# Designing a minibinder against preprotein translocase subunit SecD

Target sequence: MQPRDILPDHQNDVQVNGLTVRKGSVGAFLASVRDWQDPASDVATRSTAEADLRALLPGLHALGLFQVLTARDPALQHLIDGAA

Starting binder sequence: SENFSEEDKKDLEKRIKELEKYLEENKEIYGEIGEKLIEKLKELLEKGPLARVKKILNLLERFITFMSDEEIKILIELVIDQIEEEEKEEEESQ

In silico complex, binder last:
Amino acid sequence: MQPRDILPDHQNDVQVNGLTVRKGSVGAFLASVRDWQDPASDVATRSTAEADLRALLPGLHALGLFQVLTARDPALQHLIDGAA
Amino acid sequence: SENFSEEDKKDLEKRIKELEKYLEENKEIYGEIGEKLIEKLKELLEKGPLARVKKILNLLERFITFMSDEEIKILIELVIDQIEEEEKEEEESQ
């Protein structure tokens, strides 16, 4: 039995415009960007990072993160814009 | 600039003061970056565009409501970095 199985989901996540956003989503996003951009990442690592980014982006858009922050990397900004 | 109402600016001033109070009450978590954020927001409020200040406040208030203290701190650092980078670009493009 996991502690989270006893606690309501809203203690570790929230609903924003009908999307579920979990605490830790910003940290997970930044870690995935690091793996995705790292020249040393192999194909599997980069592919996994991209999938993770695509899963996180709708919730981060709903929070309004990208109304304030812009990526300096054009490839990353393109990925962000595609998930809007 | 002149397209923003005085009521809009006054509302943003009030929201910045509320944010400042929150960051001061939690200074053990945020330290100097909270003070720096407030300084940057006050500067932006004077220079405009007020829409930028409004978007930053909306985002921070949502994070305070919904996200962890660590994520709020990360956001504050990212916002400061973004504002400073924009200032640097403006200086270089004079």

All structures and binding outcomes here are computed predictions, and none has been checked by experiment.

## Binder helix 3 and its neighbors

What does R62N do in binder helix 3?

Result: Predicted affinity is about the same, and the starting design stays. R62 hydrogen-bonds to the backbone of target A62 and rests against target L63, whereas N62 bonds to the L63 backbone. One backbone bond seems to stand in for the other.

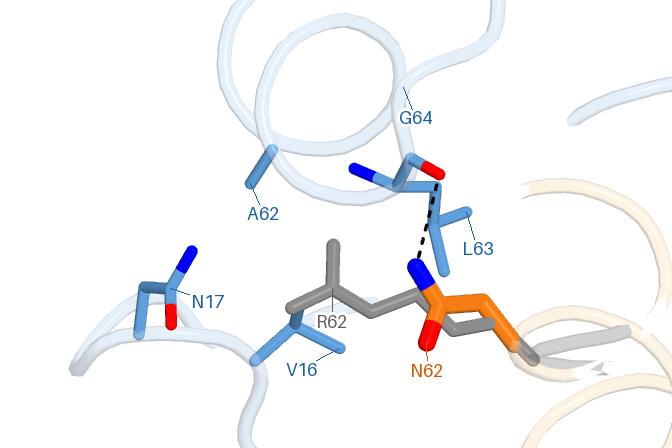
R62N near target A62, L63 and G64, with the old side chain in gray, the new one in orange and target residues in blue. The close-ups each come from a single predicted structure, whose polar contacts are dashed; the text counts only contacts that most of the models share.

How does the mutant F63I+L75F+Q82L fare?

Result: It comes out far behind in the prediction. Originally, binder F63 lies against target V26 and L63, binder L75 grazes target L65 and L69, and binder Q82 meets target L69 and bonds to the T70 backbone. The mutant cannot be placed reliably on the target, so its contacts are unknown and no single substitution can be blamed.

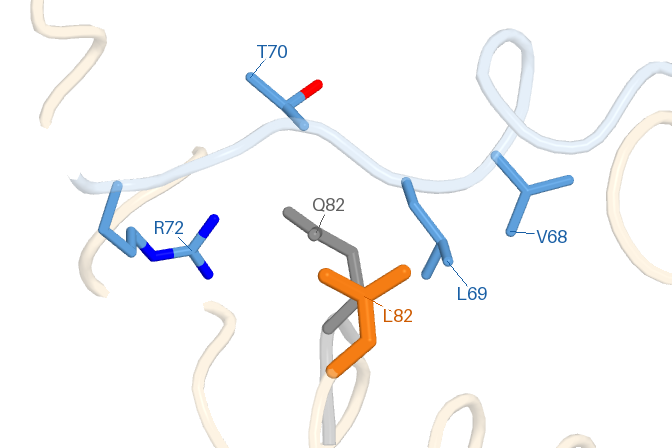
Q82L beside target V68, L69, T70 and R72.

What follows from S68V, in the loop after binder helix 3?

Result: The substitution is predicted to weaken binding. Valine sits against target K23, which serine only brushes, but binder R62 loses its bond to the backbone of target A62. The branched side chain may suit this loop poorly and shift its neighbors.

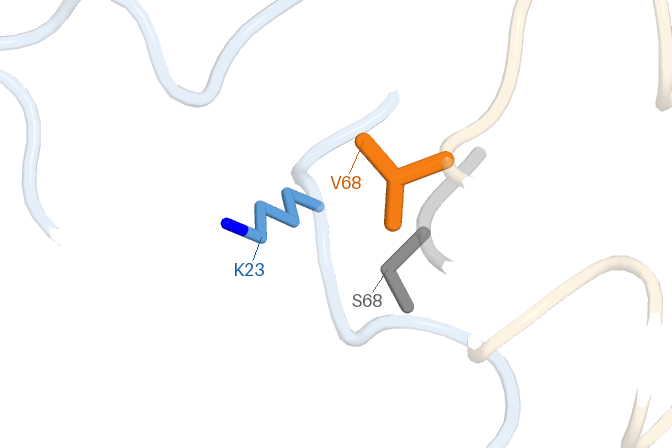
S68V next to target K23.

What happens with L59K in helix 3?

Result: Predicted affinity is far lower. Binder L59 nestles against target G64, L65 and V68, and with lysine no dependable bound arrangement emerges. A likely reason is the cost of burying a charge against this nonpolar patch.

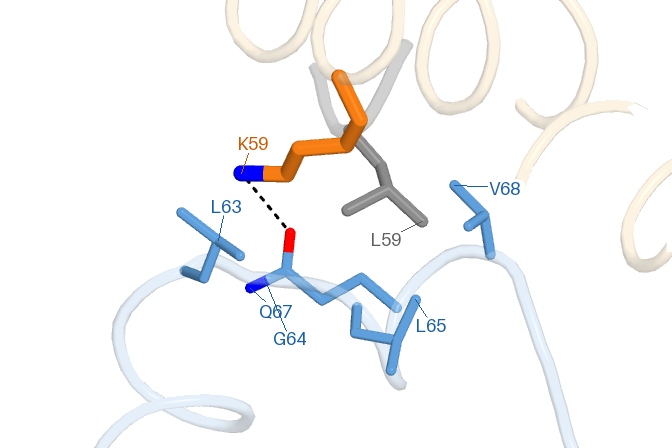
L59K with target G64, L65 and V68.

And what about L59R?

Result: This is computed to be strongly unfavorable, so the starting design remains the best so far. Again, the model finds no convincing way to seat the binder. Arginine, like lysine, has a hydrocarbon stem, but its charged tip probably cannot replace leucine against target L65 and V68.

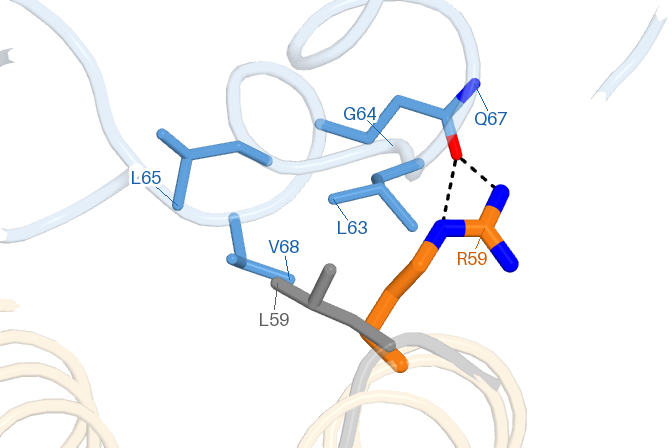
L59R with target G64, L65 and V68.

## Binder helix 4 and the surfaces around target V26 and V68

What is the effect of E71D in helix 4?

Result: It is expected to enhance affinity greatly, and this mutant becomes the best design so far. Both acids hydrogen-bond to the backbone of target G24, S25 and V26, where a helix begins and exposed NH groups typically welcome a carboxylate. With aspartate, binder I74 reaches target V26, binder L78 reaches target L30, and binder Q82 gains a bond to the backbone of target V68. Binder R52 loses its bond to that backbone, and the acid no longer leans on target K23. The shorter side chain plausibly draws helix 4 closer while keeping its anchor.

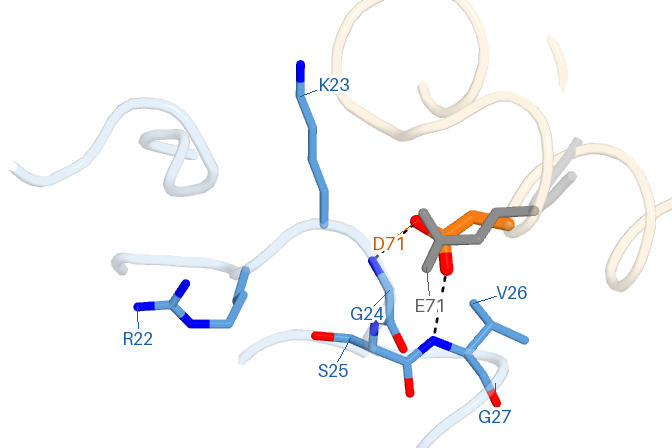
E71D beside target K23, G24, S25 and V26.

With D71 carried forward, how does I74W compare?

Result: Predicted affinity is essentially unchanged, and I74 stays. Tryptophan extends the contact from target V26 to G27 and L30, and binder R52 regains its bond to the backbone of target V68. The contacts do not explain why these additions bring no gain.

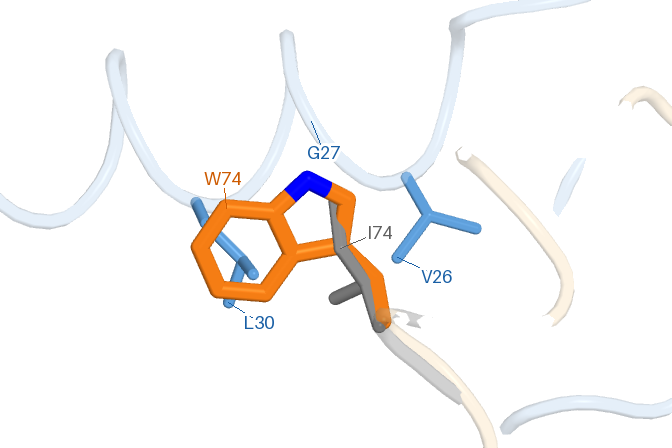
I74W with target V26, G27 and L30.

What does Q82S do farther along helix 4?

Result: The mutant comes out behind in the prediction. Glutamine bonds to the backbone of target V68 and T70 and lies against L69, while serine hardly meets V68 or L69. It is probably too short to span the gap.

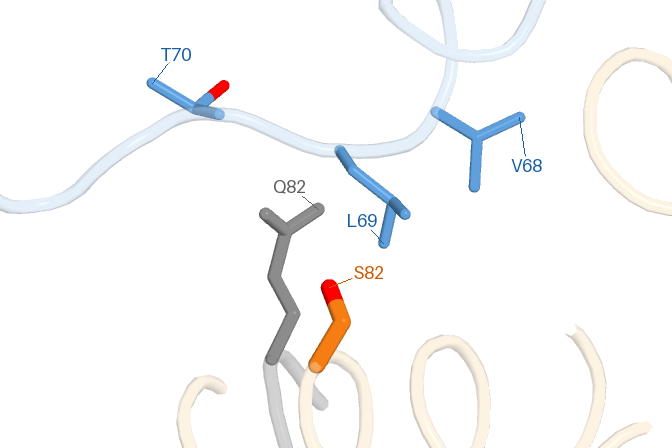
Q82S near target V68, L69 and T70.

How does I56A, in helix 3, affect the design?

Result: It is predicted to weaken binding sharply. Isoleucine presses against target V68, which alanine scarcely reaches. Helix 4 also loses packing against target L30 and R72 and its bond to the V68 backbone, suggesting that I56 helps seat the binder as a whole.

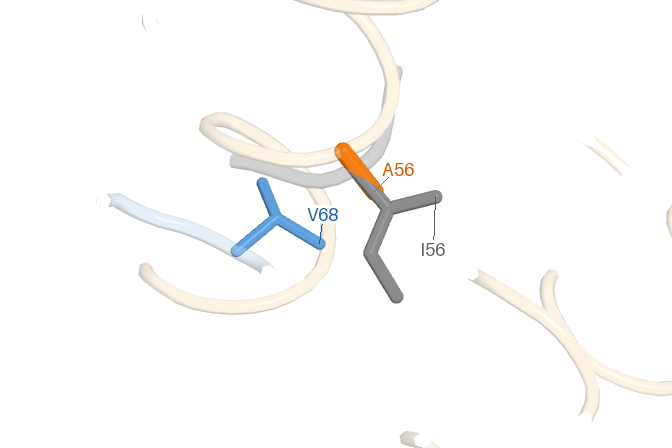
I56A next to target V68.

What comes of F63V+Q82F+E86F?

Result: The combination is computed to be highly unfavorable. Binder V63 keeps target L63 but loses V26. Binder F82 lies on target V68 and L69 without glutamine's backbone bonds, and binder position 86 makes no lasting contact before or after. Other contacts rearrange, with binder M67 leaving target V21 and binder D71 gaining a bond to target G27. The loss cannot be assigned to one substitution.

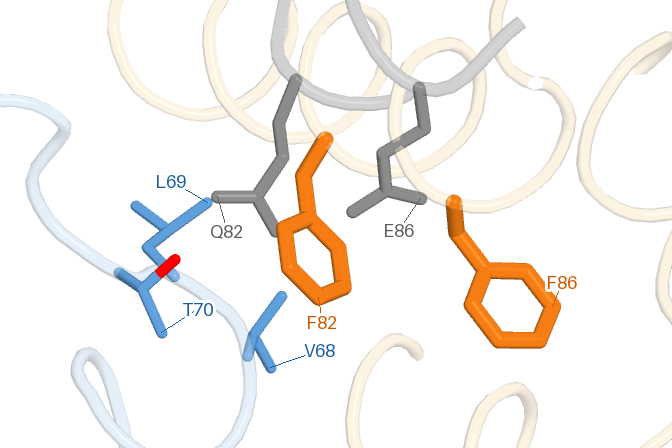
Q82F and E86F with target V68, L69 and T70.

## The target stretch from L63 to T70

What happens when R52F+K55R+R62N is made in helix 3?

Result: Predicted affinity is higher, making this the best design so far, with all three substitutions joining D71. Binder F52 settles on target V68, where R52 had no steady contact left. Binder R55 lies along target Q67 and bonds to its backbone, whereas K55 only skimmed Q67 and V68. Binder N62 retains the bond to the backbone of target L63 that R62 makes at this stage. Binder D71 loses its packing on target V26, and binder Q82 its bond to target V68. The new contacts at 52 and 55 could explain the gain, but neither substitution is tested alone.

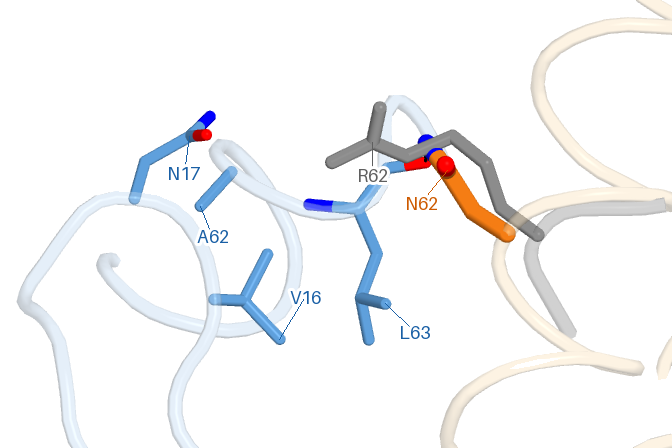
R62N near target V16, N17, A62 and L63.

How does R55K+L59M+D71A compare with that design?

Result: It is expected to reduce affinity greatly. Binder K55 still touches target Q67 but lacks the backbone bond, and binder M59 keeps leucine's partners. Binder A71 cannot make aspartate's bonds to target G24, S25 and V26, and binder L78 leaves target L30. Lost hydrogen bonding is a plausible cause, though each substitution's share is unknown.

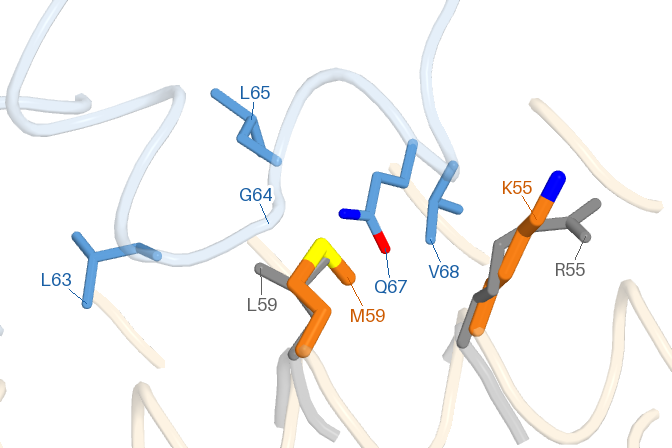
L59M and R55K with target G64, L65, Q67 and V68.

What does Q82M do on its own?

Result: Predicted affinity is much lower. Methionine rests on target V68 and L69 but gives up glutamine's bond to the T70 backbone. Together with Q82S, this suggests that the position needs both reach and a polar tip.

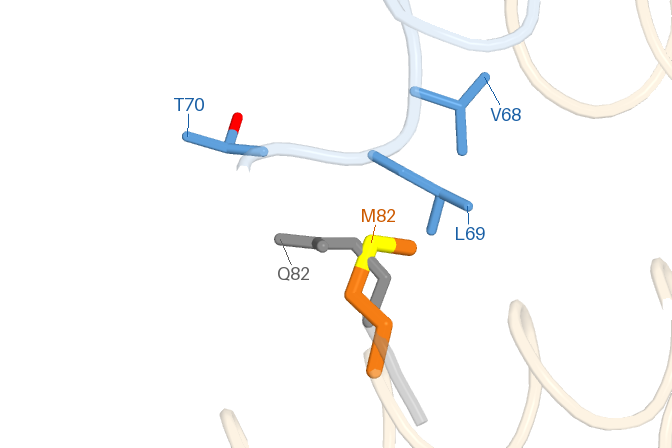
Q82M beside target V68, L69 and T70.

## The target strands and the turn at G24

How does R55L+F63R+F66R fare?

Result: This mutant falls far behind in the prediction. Binder L55 loses the bond to target Q67. Binder R63 gives up target V26 while bonding to the backbone of target A62 and L63. Binder R66 keeps only target V14, where phenylalanine also covered V16 and L63. Binder N62 loses its backbone bond too. Charges may suit this nonpolar surface poorly, but the effects cannot be separated.

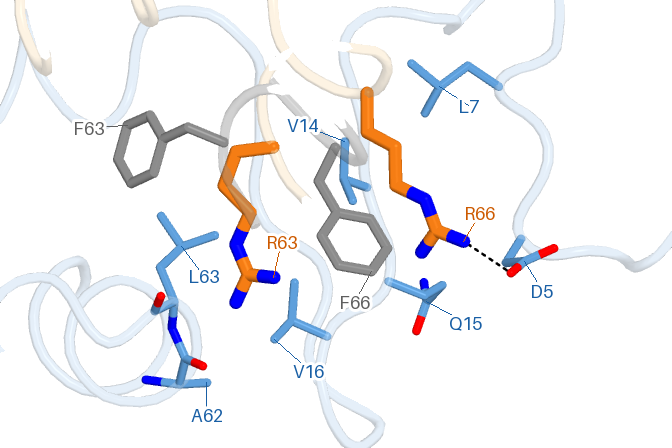
F66R and F63R with target V14, V16, A62 and L63.

What is the effect of F63V alone?

Result: It is predicted to weaken binding substantially. Valine touches target L63 but, unlike phenylalanine, misses V26. Nearby, binder M67 shifts from target V21 to V26, and binder F66 from target V16 to V21. The ring appears to fill a space that these adjustments cannot make up for, consistent with the earlier mutants that replaced it.

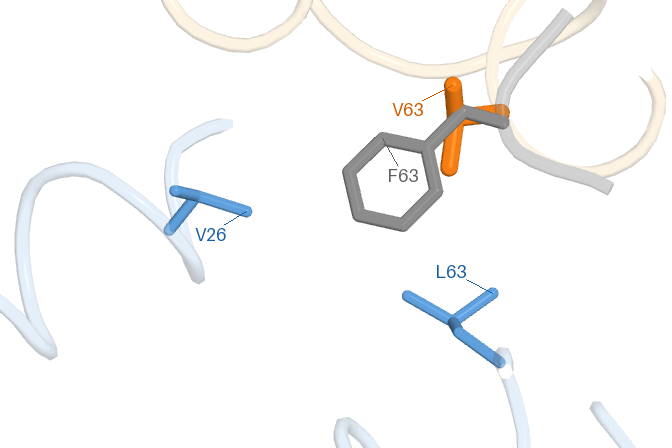
F63V with target V26 and L63.

What follows from G48S+F66E+D71Y?

Result: The set is computed to be very unfavorable. Binder position 48, in a loop, has no stable target contact either way. Binder E66 retains target V14 but loses V16 and L63. Binder Y71 touches target G24 without aspartate's backbone bonds, and binder I74 parts from target V26. Either the lost ring at 66 or the lost anchor at 71 could contribute.

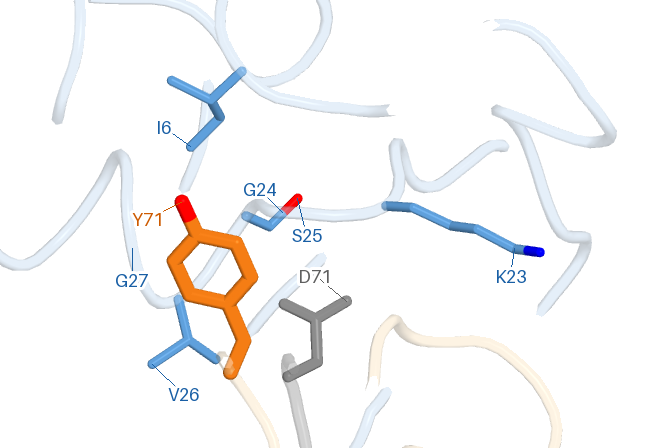
D71Y near target K23, G24, S25 and V26.

What does D71E do in the best design so far?

Result: Predicted affinity is far lower. Glutamate bonds to the backbone of target G24 and V26 but misses S25, and binder S68 loses target K23. Glutamate did reach S25 in the starting design and still trailed aspartate, so its extra length is a likelier explanation than that bond alone.

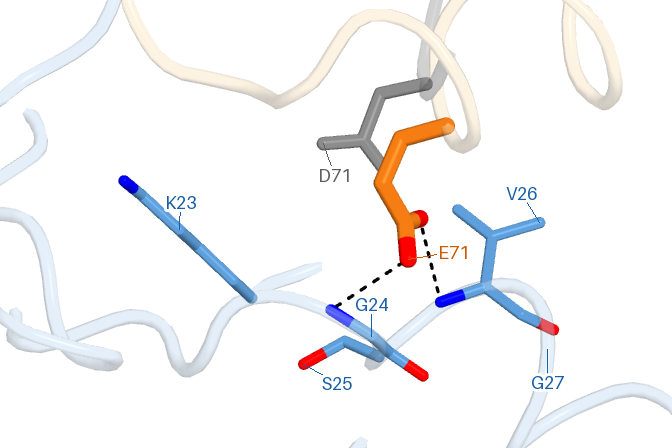
D71E beside target G24, S25 and V26.

How does F66Y compare?

Result: The substitution is computed to be about neutral, and F66 stays. Both rings lie against target V14, V16 and L63, so the added hydroxyl seems to be tolerated without contributing.

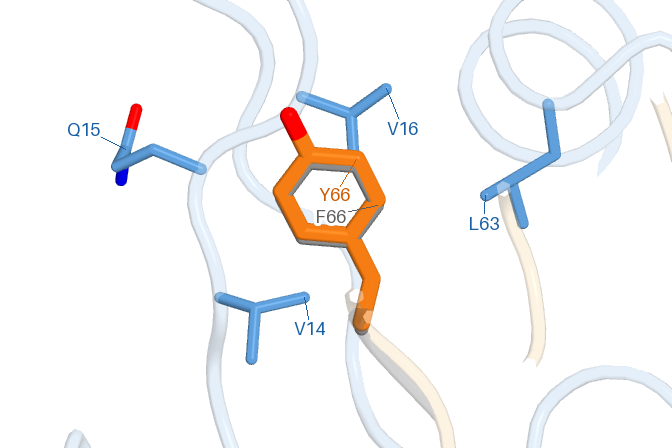
F66Y with target V14, Q15, V16 and L63.

## The whole interface

The best design overall carries R52F+K55R+R62N+E71D and comes out far ahead of the start in the prediction, with a confidently modelled interface.

Final binder sequence: SENFSEEDKKDLEKRIKELEKYLEENKEIYGEIGEKLIEKLKELLEKGPLAFVKRILNLLENFITFMSDEDIKILIELVIDQIEEEEKEEEESQ

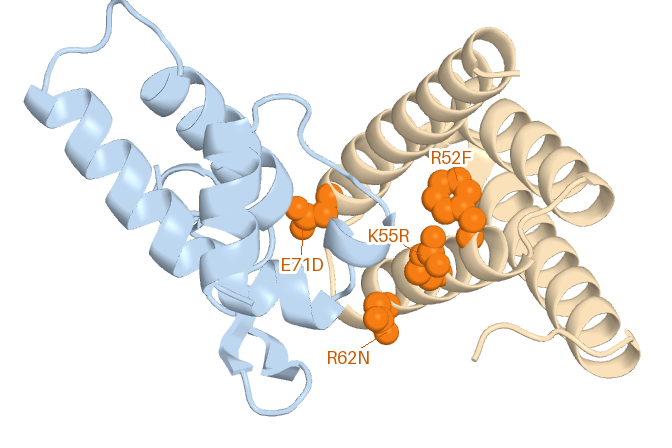
The final complex, with the target in pale blue, the binder in pale orange and side chains that differ from the start as orange spheres.

The predictions favor a binder that covers the target's nonpolar surface and hydrogen-bonds to the backbone around it. At the center, they favor leucine at binder position 59 against target G64, L65 and V68, isoleucine at 56 against target V68, and phenylalanine at 63 spanning target V26 and L63. Phenylalanine and tyrosine serve about equally at binder position 66, over target V14 and V16.

The clearest polar preferences are a short acid, binder D71, for the backbone of target G24 to V26, and a long amide, binder Q82, for the backbone of target T70. Binder F52, R55 and N62 are favored as a group. Binder E85 and E89 form salt bridges with target R72, though their contribution is untested.

The predictions argue against a positive charge at binder position 59, smaller side chains at 56 or 63, valine at loop position 68, and lengthening or removing the acid at 71. Extra contact is not enough in itself: tryptophan at 74 leaves predicted affinity level, and trading the hydrogen bond at 82 for nonpolar packing lowers it greatly.